The target is a beta-galactosidase from Pseudomonadota, and the sequence used may cover only one domain of the enzyme.

Target sequence: MAHLRPLDGTPTRGGVFFKGNLHVDSPGDVYVDMADWDKGYLWVNGRLLGRYWRIGPQQRLYCPGPWLKAGDNEVMVLDLHRHVAGRIRAAAHLHRENA

Starting design, a 94-residue minibinder: SFNDLNQEVYIRREGDKWRGRQRIEASREDLERIAERVRAIMRATGLKYRVEIEGNSVVLYLEASSLEEVLNVIVRVISAISDKPNPQVPVFID

Predicted complex (target, then binder):
Amino acid sequence: MAHLRPLDGTPTRGGVFFKGNLHVDSPGDVYVDMADWDKGYLWVNGRLLGRYWRIGPQQRLYCPGPWLKAGDNEVMVLDLHRHVAGRIRAAAHLHRENA
Amino acid sequence: SFNDLNQEVYIRREGDKWRGRQRIEASREDLERIAERVRAIMRATGLKYRVEIEGNSVVLYLEASSLEEVLNVIVRVISAISDKPNPQVPVFID
């Protein structure tokens, strides 16, 4: 059993922060794909990119190239519904359509 | 179950402001060093805050005008003090 305690009452909503790294060989503008996640917030190198929602229009979040560096870039995710980390992938262009 | 021993975060709205409480459990010899690092981060924010050592934990109390401001600070603290590659920090929002 987890030993987490709310302060003076039961929280009405919860989530989990996940920290990881996104490797980039050559920084430029990318779209970060959050399709493996449910609903939450994404930070790259401490900068909030925005909110994502699996069933909404924001499943991918734009990240300006100047916010990235070559090598490892810190990623922080707060997902409001998941307790297991998903995958995070980035691509230089917007879509990953399948026929 | 996921990691419940290092940090936890509680956030609540209180009128027109948001309050966050972040608890960071650490060994006795690390508590003052962690507290001073958290204080340094908070001084740069300009937000109202208090940092205490309570038992075997450093506890940050902060106040901001939005949920996103509280979350941004918490992200910065987790980034600065978490040395492990995949820390998981539970958050309760009231």

The site comprises a strand running from target T12 to N21, the loop before it, and a neighbouring sheet surface that includes target Y41, W43, M76 and L78. The starting binder lays its second helix across this surface and pairs its fifth strand with the target strand. All structures and binding changes come from a computational model, and none is measured. Each trial mutates the incumbent, the best design so far, and is compared with it.

## Trial 1: N86D and D94Y

Binding-wise, the N86D/D94Y variant is predicted to be improved. Binder D94, the last residue of the chain, only grazes target T10 and P11, whereas Y94 rests against P11. An aromatic ring suits the nonpolar face of a proline, which may explain the gain. Binder position 86 stays at the fringe of target K19, and binder V91 gains contact with target G15. This trial cannot apportion the credit, and both mutations are carried forward.

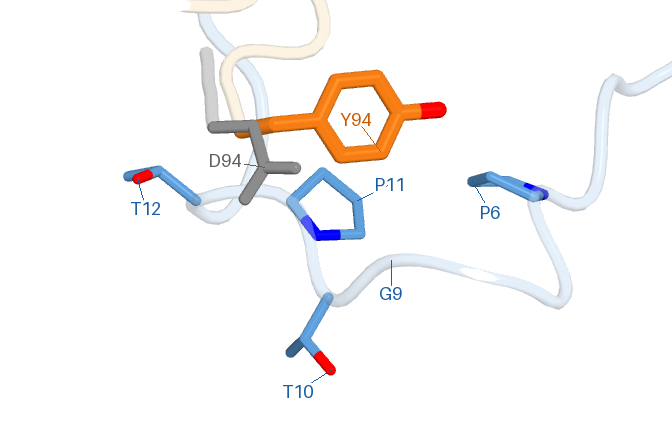
D94Y beside target T10, P11 and T12, with the old side chain in gray, the new one in orange and target residues in blue. Each close-up shows one of several predicted models, with close polar atoms joined by dashes; some don't hold up in repeat predictions, and the text doesn't count them.

## Trial 2: E8Y and V89S

The E8Y/V89S variant may well bind far less tightly than the incumbent, according to the model. Binder position 8 makes no lasting target contact with either residue. Binder V89 lies against target F17 and pairs with its backbone, but S89 does neither. The pose shifts, and binder Q88 leaves target F18. Serine is less hydrophobic and favors strands less than valine, so V89S is the likelier cause, although it is not tested alone.

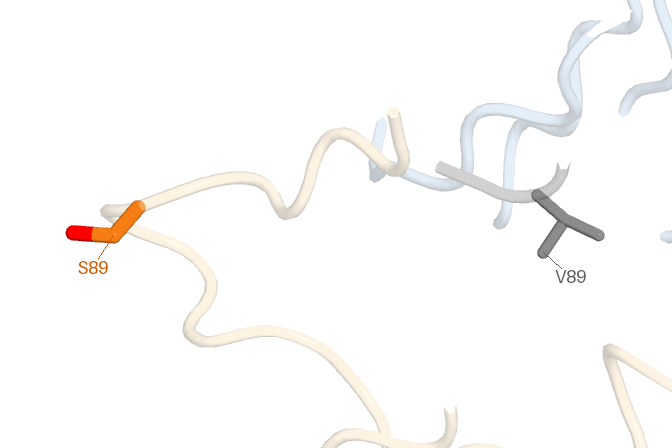
V89S, with the old binder laid onto the new pose and no target residue close enough to be drawn.

## Trial 3: E25M

For E25M, predicted binding to the target is steady. This position in the binder's second strand does not engage the target as glutamate or as methionine, so the added hydrophobic side chain apparently has no partner. The incumbent keeps E25.

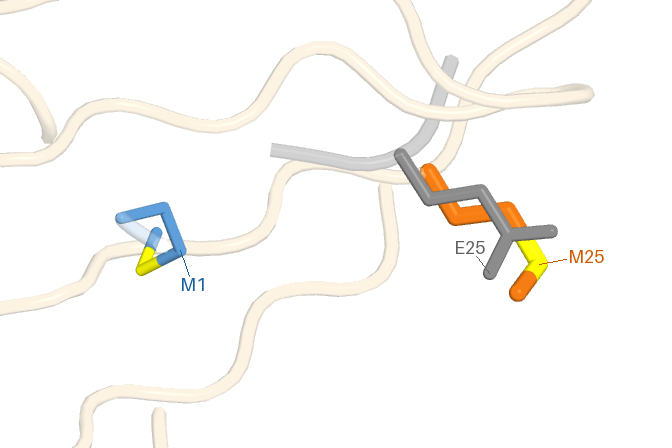
E25M, shown with target M1.

## Trial 4: N72Y

One would expect the N72Y variant to bind the target much more weakly than the incumbent. Binder N72, in the second helix, forms a hydrogen bond with target W43, while Y72 loses it and merely brushes target G46. A compact amide can meet the tryptophan at close range, whereas tyrosine probably holds its polar group too far out. N72 stays.

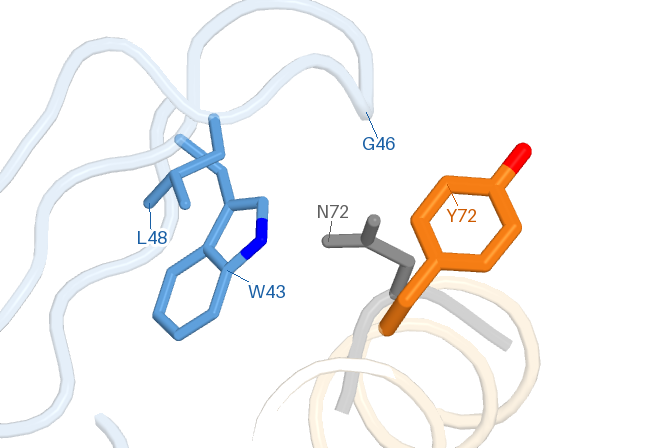
N72Y among target W43, G46 and L48.

## Trial 5: E8Y and Y94D

With E8Y and Y94D together, predicted binding goes down. Binder position 8 again has no stable partner on the target. Returning binder position 94 to aspartate removes the ring's contact with target P11 and supplies nothing in its place. That loss is the plausible cause, though the pair does not isolate it. Neither mutation is kept.

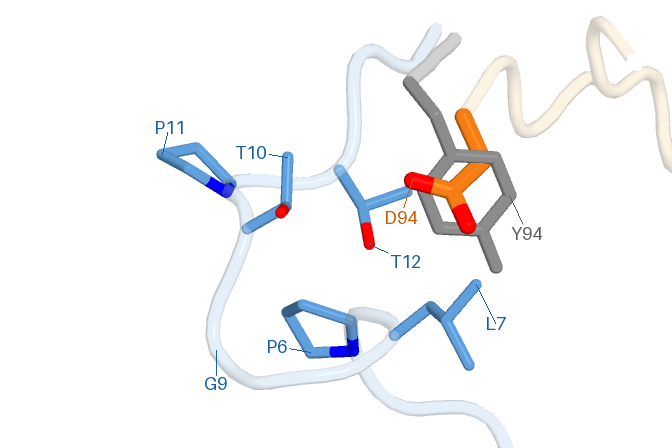
Y94D beside the target segment containing T10, P11 and T12.

## Trial 6: V75L

The computed verdict on V75L is a severely impaired binder. Binder V75 sits among target F17, W43 and M76, and L75 touches the same residues. Elsewhere, binder I74 loses target F17 and binder V91 loses target G15, while binder Y10, R21 and R23 reach target L7, R5 and L4, respectively.

The longer leucine probably overfills a closely fitted space and nudges the helix. The new peripheral contacts do not compensate, and V75 is retained.

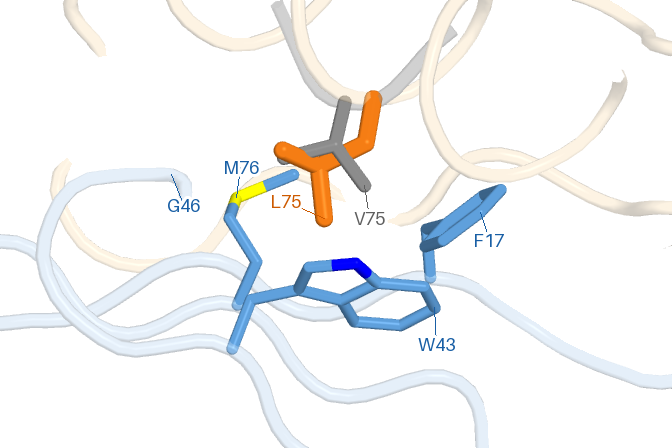
V75L amid target F17, W43 and M76.

## Trial 7: S57M and I78V

In binding terms, the S57M/I78V variant is predicted to be greatly impaired. Binder position 57 is out of contact before and after. Binder I78 spans target F17 and M76, but the shorter V78 reaches only M76. Binder V91 also loses target G15, although binder I93 gains backbone pairing and packing with target R13. A gap beside the F17 ring is a reasonable explanation, but an effect of S57M on the binder's fold cannot be excluded. Both mutations are dropped.

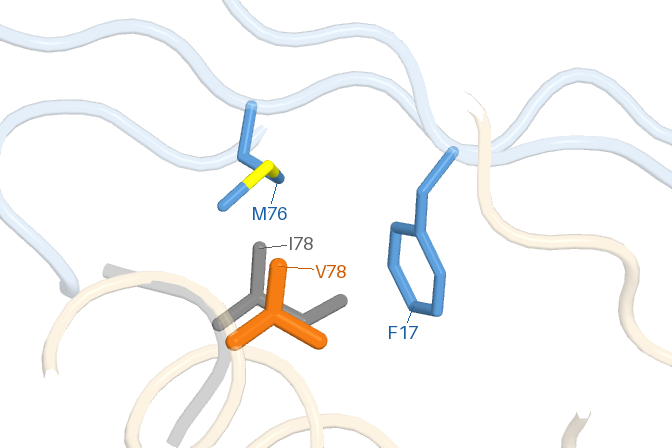
I78V next to target F17 and M76.

## Trial 8: Y94D

Taken alone, Y94D may well make the binder hold the target less tightly, the model suggests. The contact with target P11 disappears, as does that between binder V91 and target G15. Because binder D86 remains, this trial isolates a benefit of the tyrosine added in trial 1.

The decline resembles that in trial 5, implying that E8Y matters little and strengthening the case against V89S in trial 2. Y94 stays.

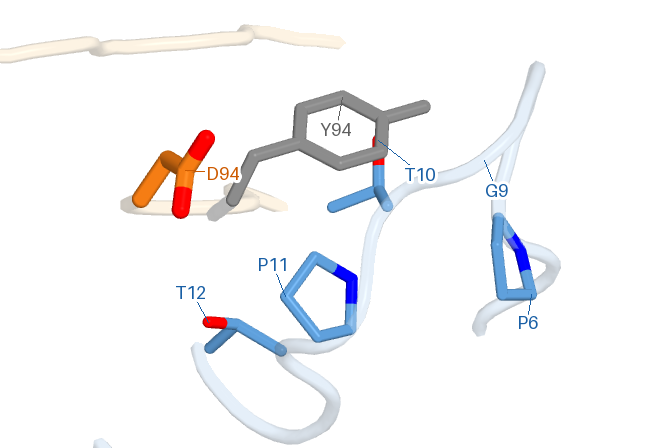
Y94D, shown with target G9, T10, P11 and T12.

## Trial 9: N6M

For N6M, computed binding is essentially level with the incumbent. Neither asparagine nor methionine at this position in the binder's first strand makes a sustained target contact, which is consistent with the neutral result. The mutation is not adopted.

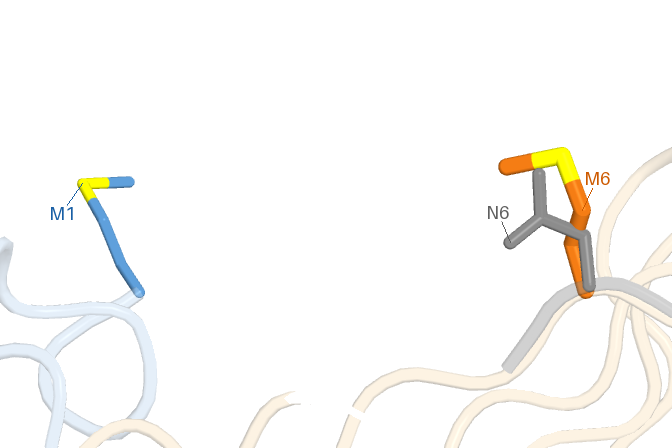
N6M, shown with target M1.

## Trial 10: D86P

The D86P variant is expected to bind far more weakly than the incumbent. Binder D86 has only a glancing contact with target K19, and P86 has none. Binder P85 now meets K19 instead, and binder Y10 reaches target L7.

So small a lost contact hardly explains the size of the drop. Proline restricts the backbone and, placed between binder P85 and P87, may distort the loop leading into the fifth strand. D86 is retained.

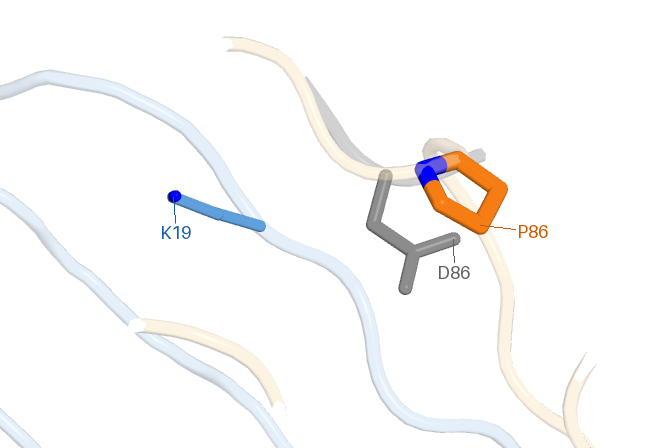
D86P near target K19.

## Trial 11: R23I and F92L

With R23I and F92L, predicted binding stays about where it was. Binder position 23 is clear of the target in both forms. Binder F92 only skims target P11, whereas L92 nestles against target L4, P6 and P11. Binder E8 gains target L4 and binder Y10 gains target R5 and P6, but binder V91 loses target G15. Added contacts on this loop thus bring no net advantage, and the incumbent stands.

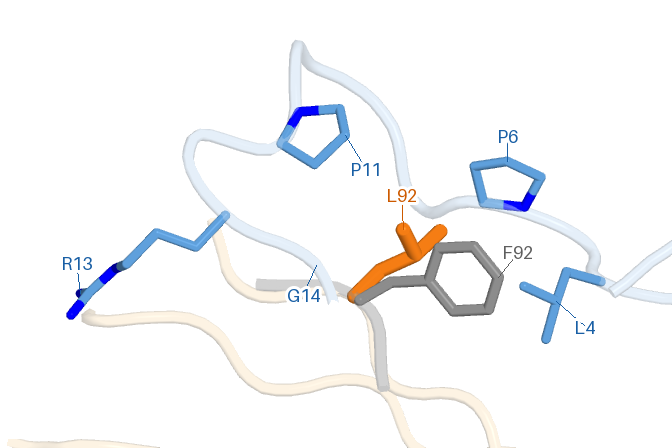
F92L among target L4, P6, P11, R13 and G14.

## Trial 12: E25N

The model's verdict on E25N is an equivalent binder. Asparagine, like glutamate and methionine, finds no target partner here. Charged, neutral polar and hydrophobic side chains all fare alike, suggesting that binder position 25 has little bearing on the interface. E25 remains.

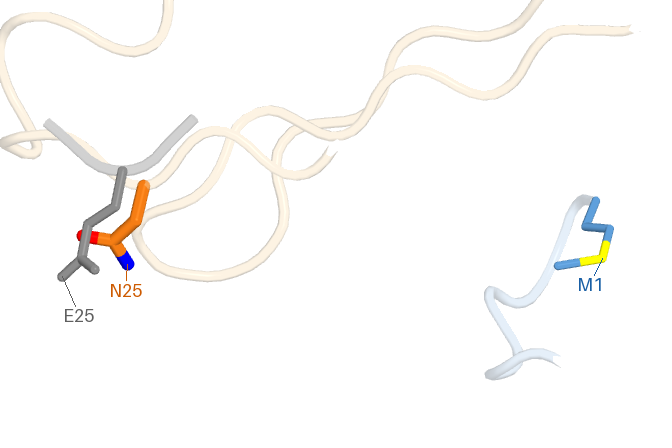
E25N, shown with target M1.

## Trial 13: I93V

As to binding, the I93V variant is predicted to be improved. Binder I93 pairs with the backbone of target T12 in the incumbent. V93 keeps that pairing, although a further hydrogen bond to T12 is absent and binder E68 loses target L48. These contacts do not explain the gain. Valine retains the branching that favors a strand, and its smaller size may simply fit more easily. I93V is carried forward.

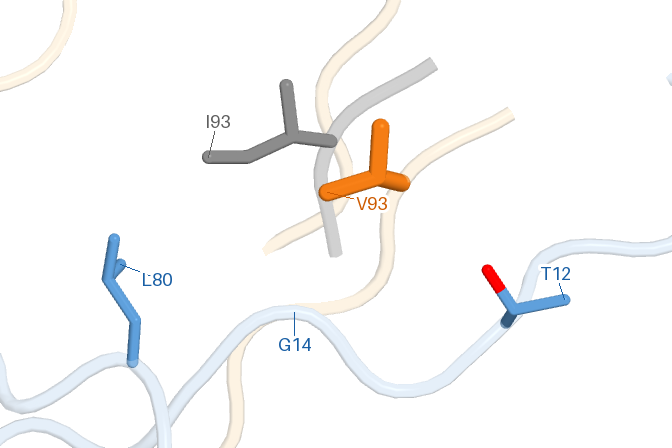
I93V beside target T12, G14 and L80.

## Trial 14: Y10M and F92G

On the model's estimate, the Y10M/F92G variant may well bind much less tightly than the incumbent. Binder position 10 has no persistent contact in either design. Binder F92 now lies against target T12, whereas G92 only grazes target R13. Glycine removes the side chain and makes the backbone flexible, which could loosen the paired strand. That would fit the tolerance of leucine in trial 11, but Y10M may also contribute. Neither is kept.

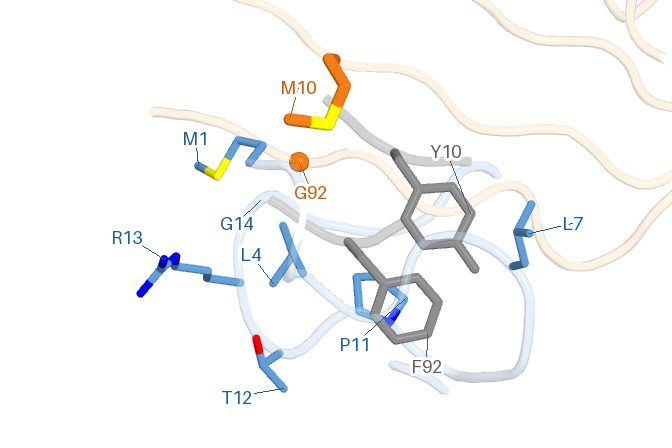
F92G and Y10M, shown with target residues including L7, P11, T12 and R13.

## Trial 15: R12N and V91H

For R12N with V91H, predicted binding is far lower. In the incumbent, binder R12 leans on target L7, and binder V91 pairs with the backbone of target G14 and G15 while fitting against target G15, F17 and L78. The variant cannot be placed reliably on the target, so its contacts are unknown. A larger, polar histidine seems ill suited to this tight hydrophobic spot, but shortening R12 may also matter. Both mutations are discarded.

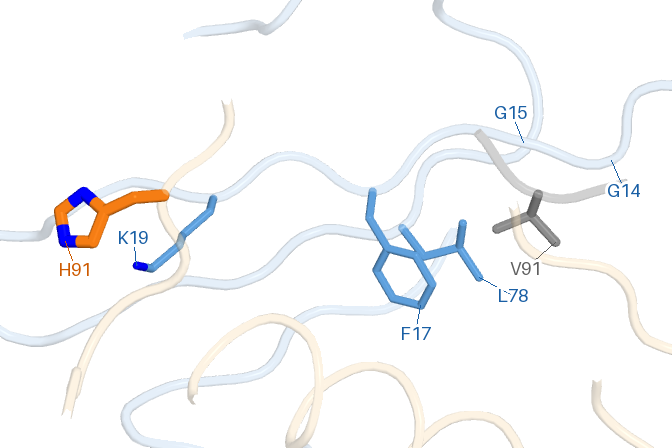
V91H, with the variant laid onto the earlier design's pose, near target G14, G15, F17 and L78.

## Trial 16: P87L

One would expect the P87L variant to bind the target more tightly than the incumbent. Binder P87 makes only slight contact with target F17 and F18. L87 lies against target K19 and forms a backbone-to-backbone hydrogen bond with it, while binder K84 replaces binder S82 as another hydrogen-bonding partner of K19.

Unlike proline, leucine has a backbone NH to donate, which probably lets the strand pairing extend. Its side chain also suits the nonpolar stem of lysine. P87L is carried forward.

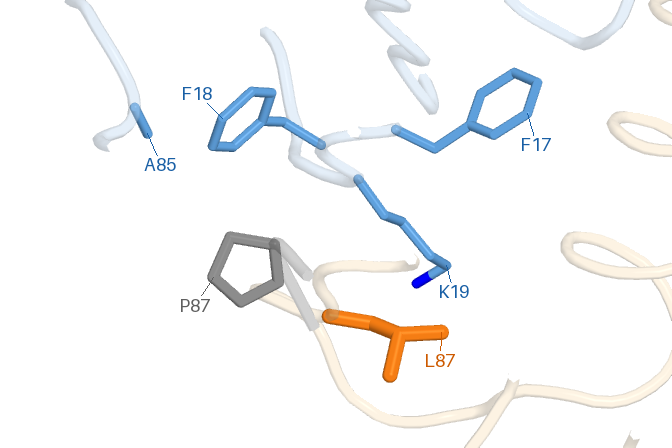
P87L beside target F17, F18 and K19.

## The final design

The best design overall is the trial 16 variant, carrying N86D, P87L, I93V and D94Y. It is predicted to bind far better than the starting design, and its interface is modelled with confidence.

Final sequence: SFNDLNQEVYIRREGDKWRGRQRIEASREDLERIAERVRAIMRATGLKYRVEIEGNSVVLYLEASSLEEVLNVIVRVISAISDKPDLQVPVFVY

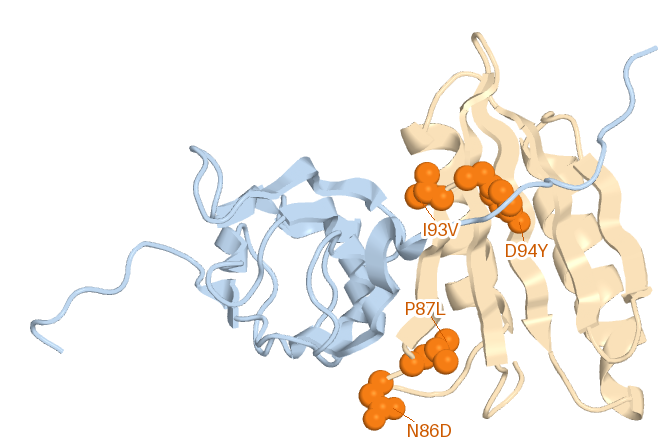
The whole final complex, with the target in pale blue, the binder in pale orange and side chains that differ from the start as orange spheres.

## What the target wants

The predictions favor a binder that pairs with the target's exposed strand while covering the adjacent hydrophobic surface. Binder L87, V89, V91 and V93 bond to the backbone of target K19, F17, G14/G15 and T12, respectively. Leucine is preferred to proline at binder position 87, and compact, branched valines suit the other positions. Binder Y94 adds an aromatic ring against the target loop around P11, and binder R12 forms a salt bridge with target D8 in the final model.

On the helix, binder L71, I74, V75 and I78 together cover target F17, Y41, W43, M76 and L78. Size appears critical, with valine favored over leucine at binder position 75 and probably isoleucine over valine at 78. Small polar side chains complete this face, with binder N72 bonding to target W43 and binder S79 to target E74.

The changes tried at binder positions 6 and 25 make little predicted difference. The predictions argue against added bulk at binder positions 72 and 75, proline at 86 and aspartate at 94. Less certainly, because these were tested only in pairs, they also disfavor polar residues at 89 and 91 and glycine at 92.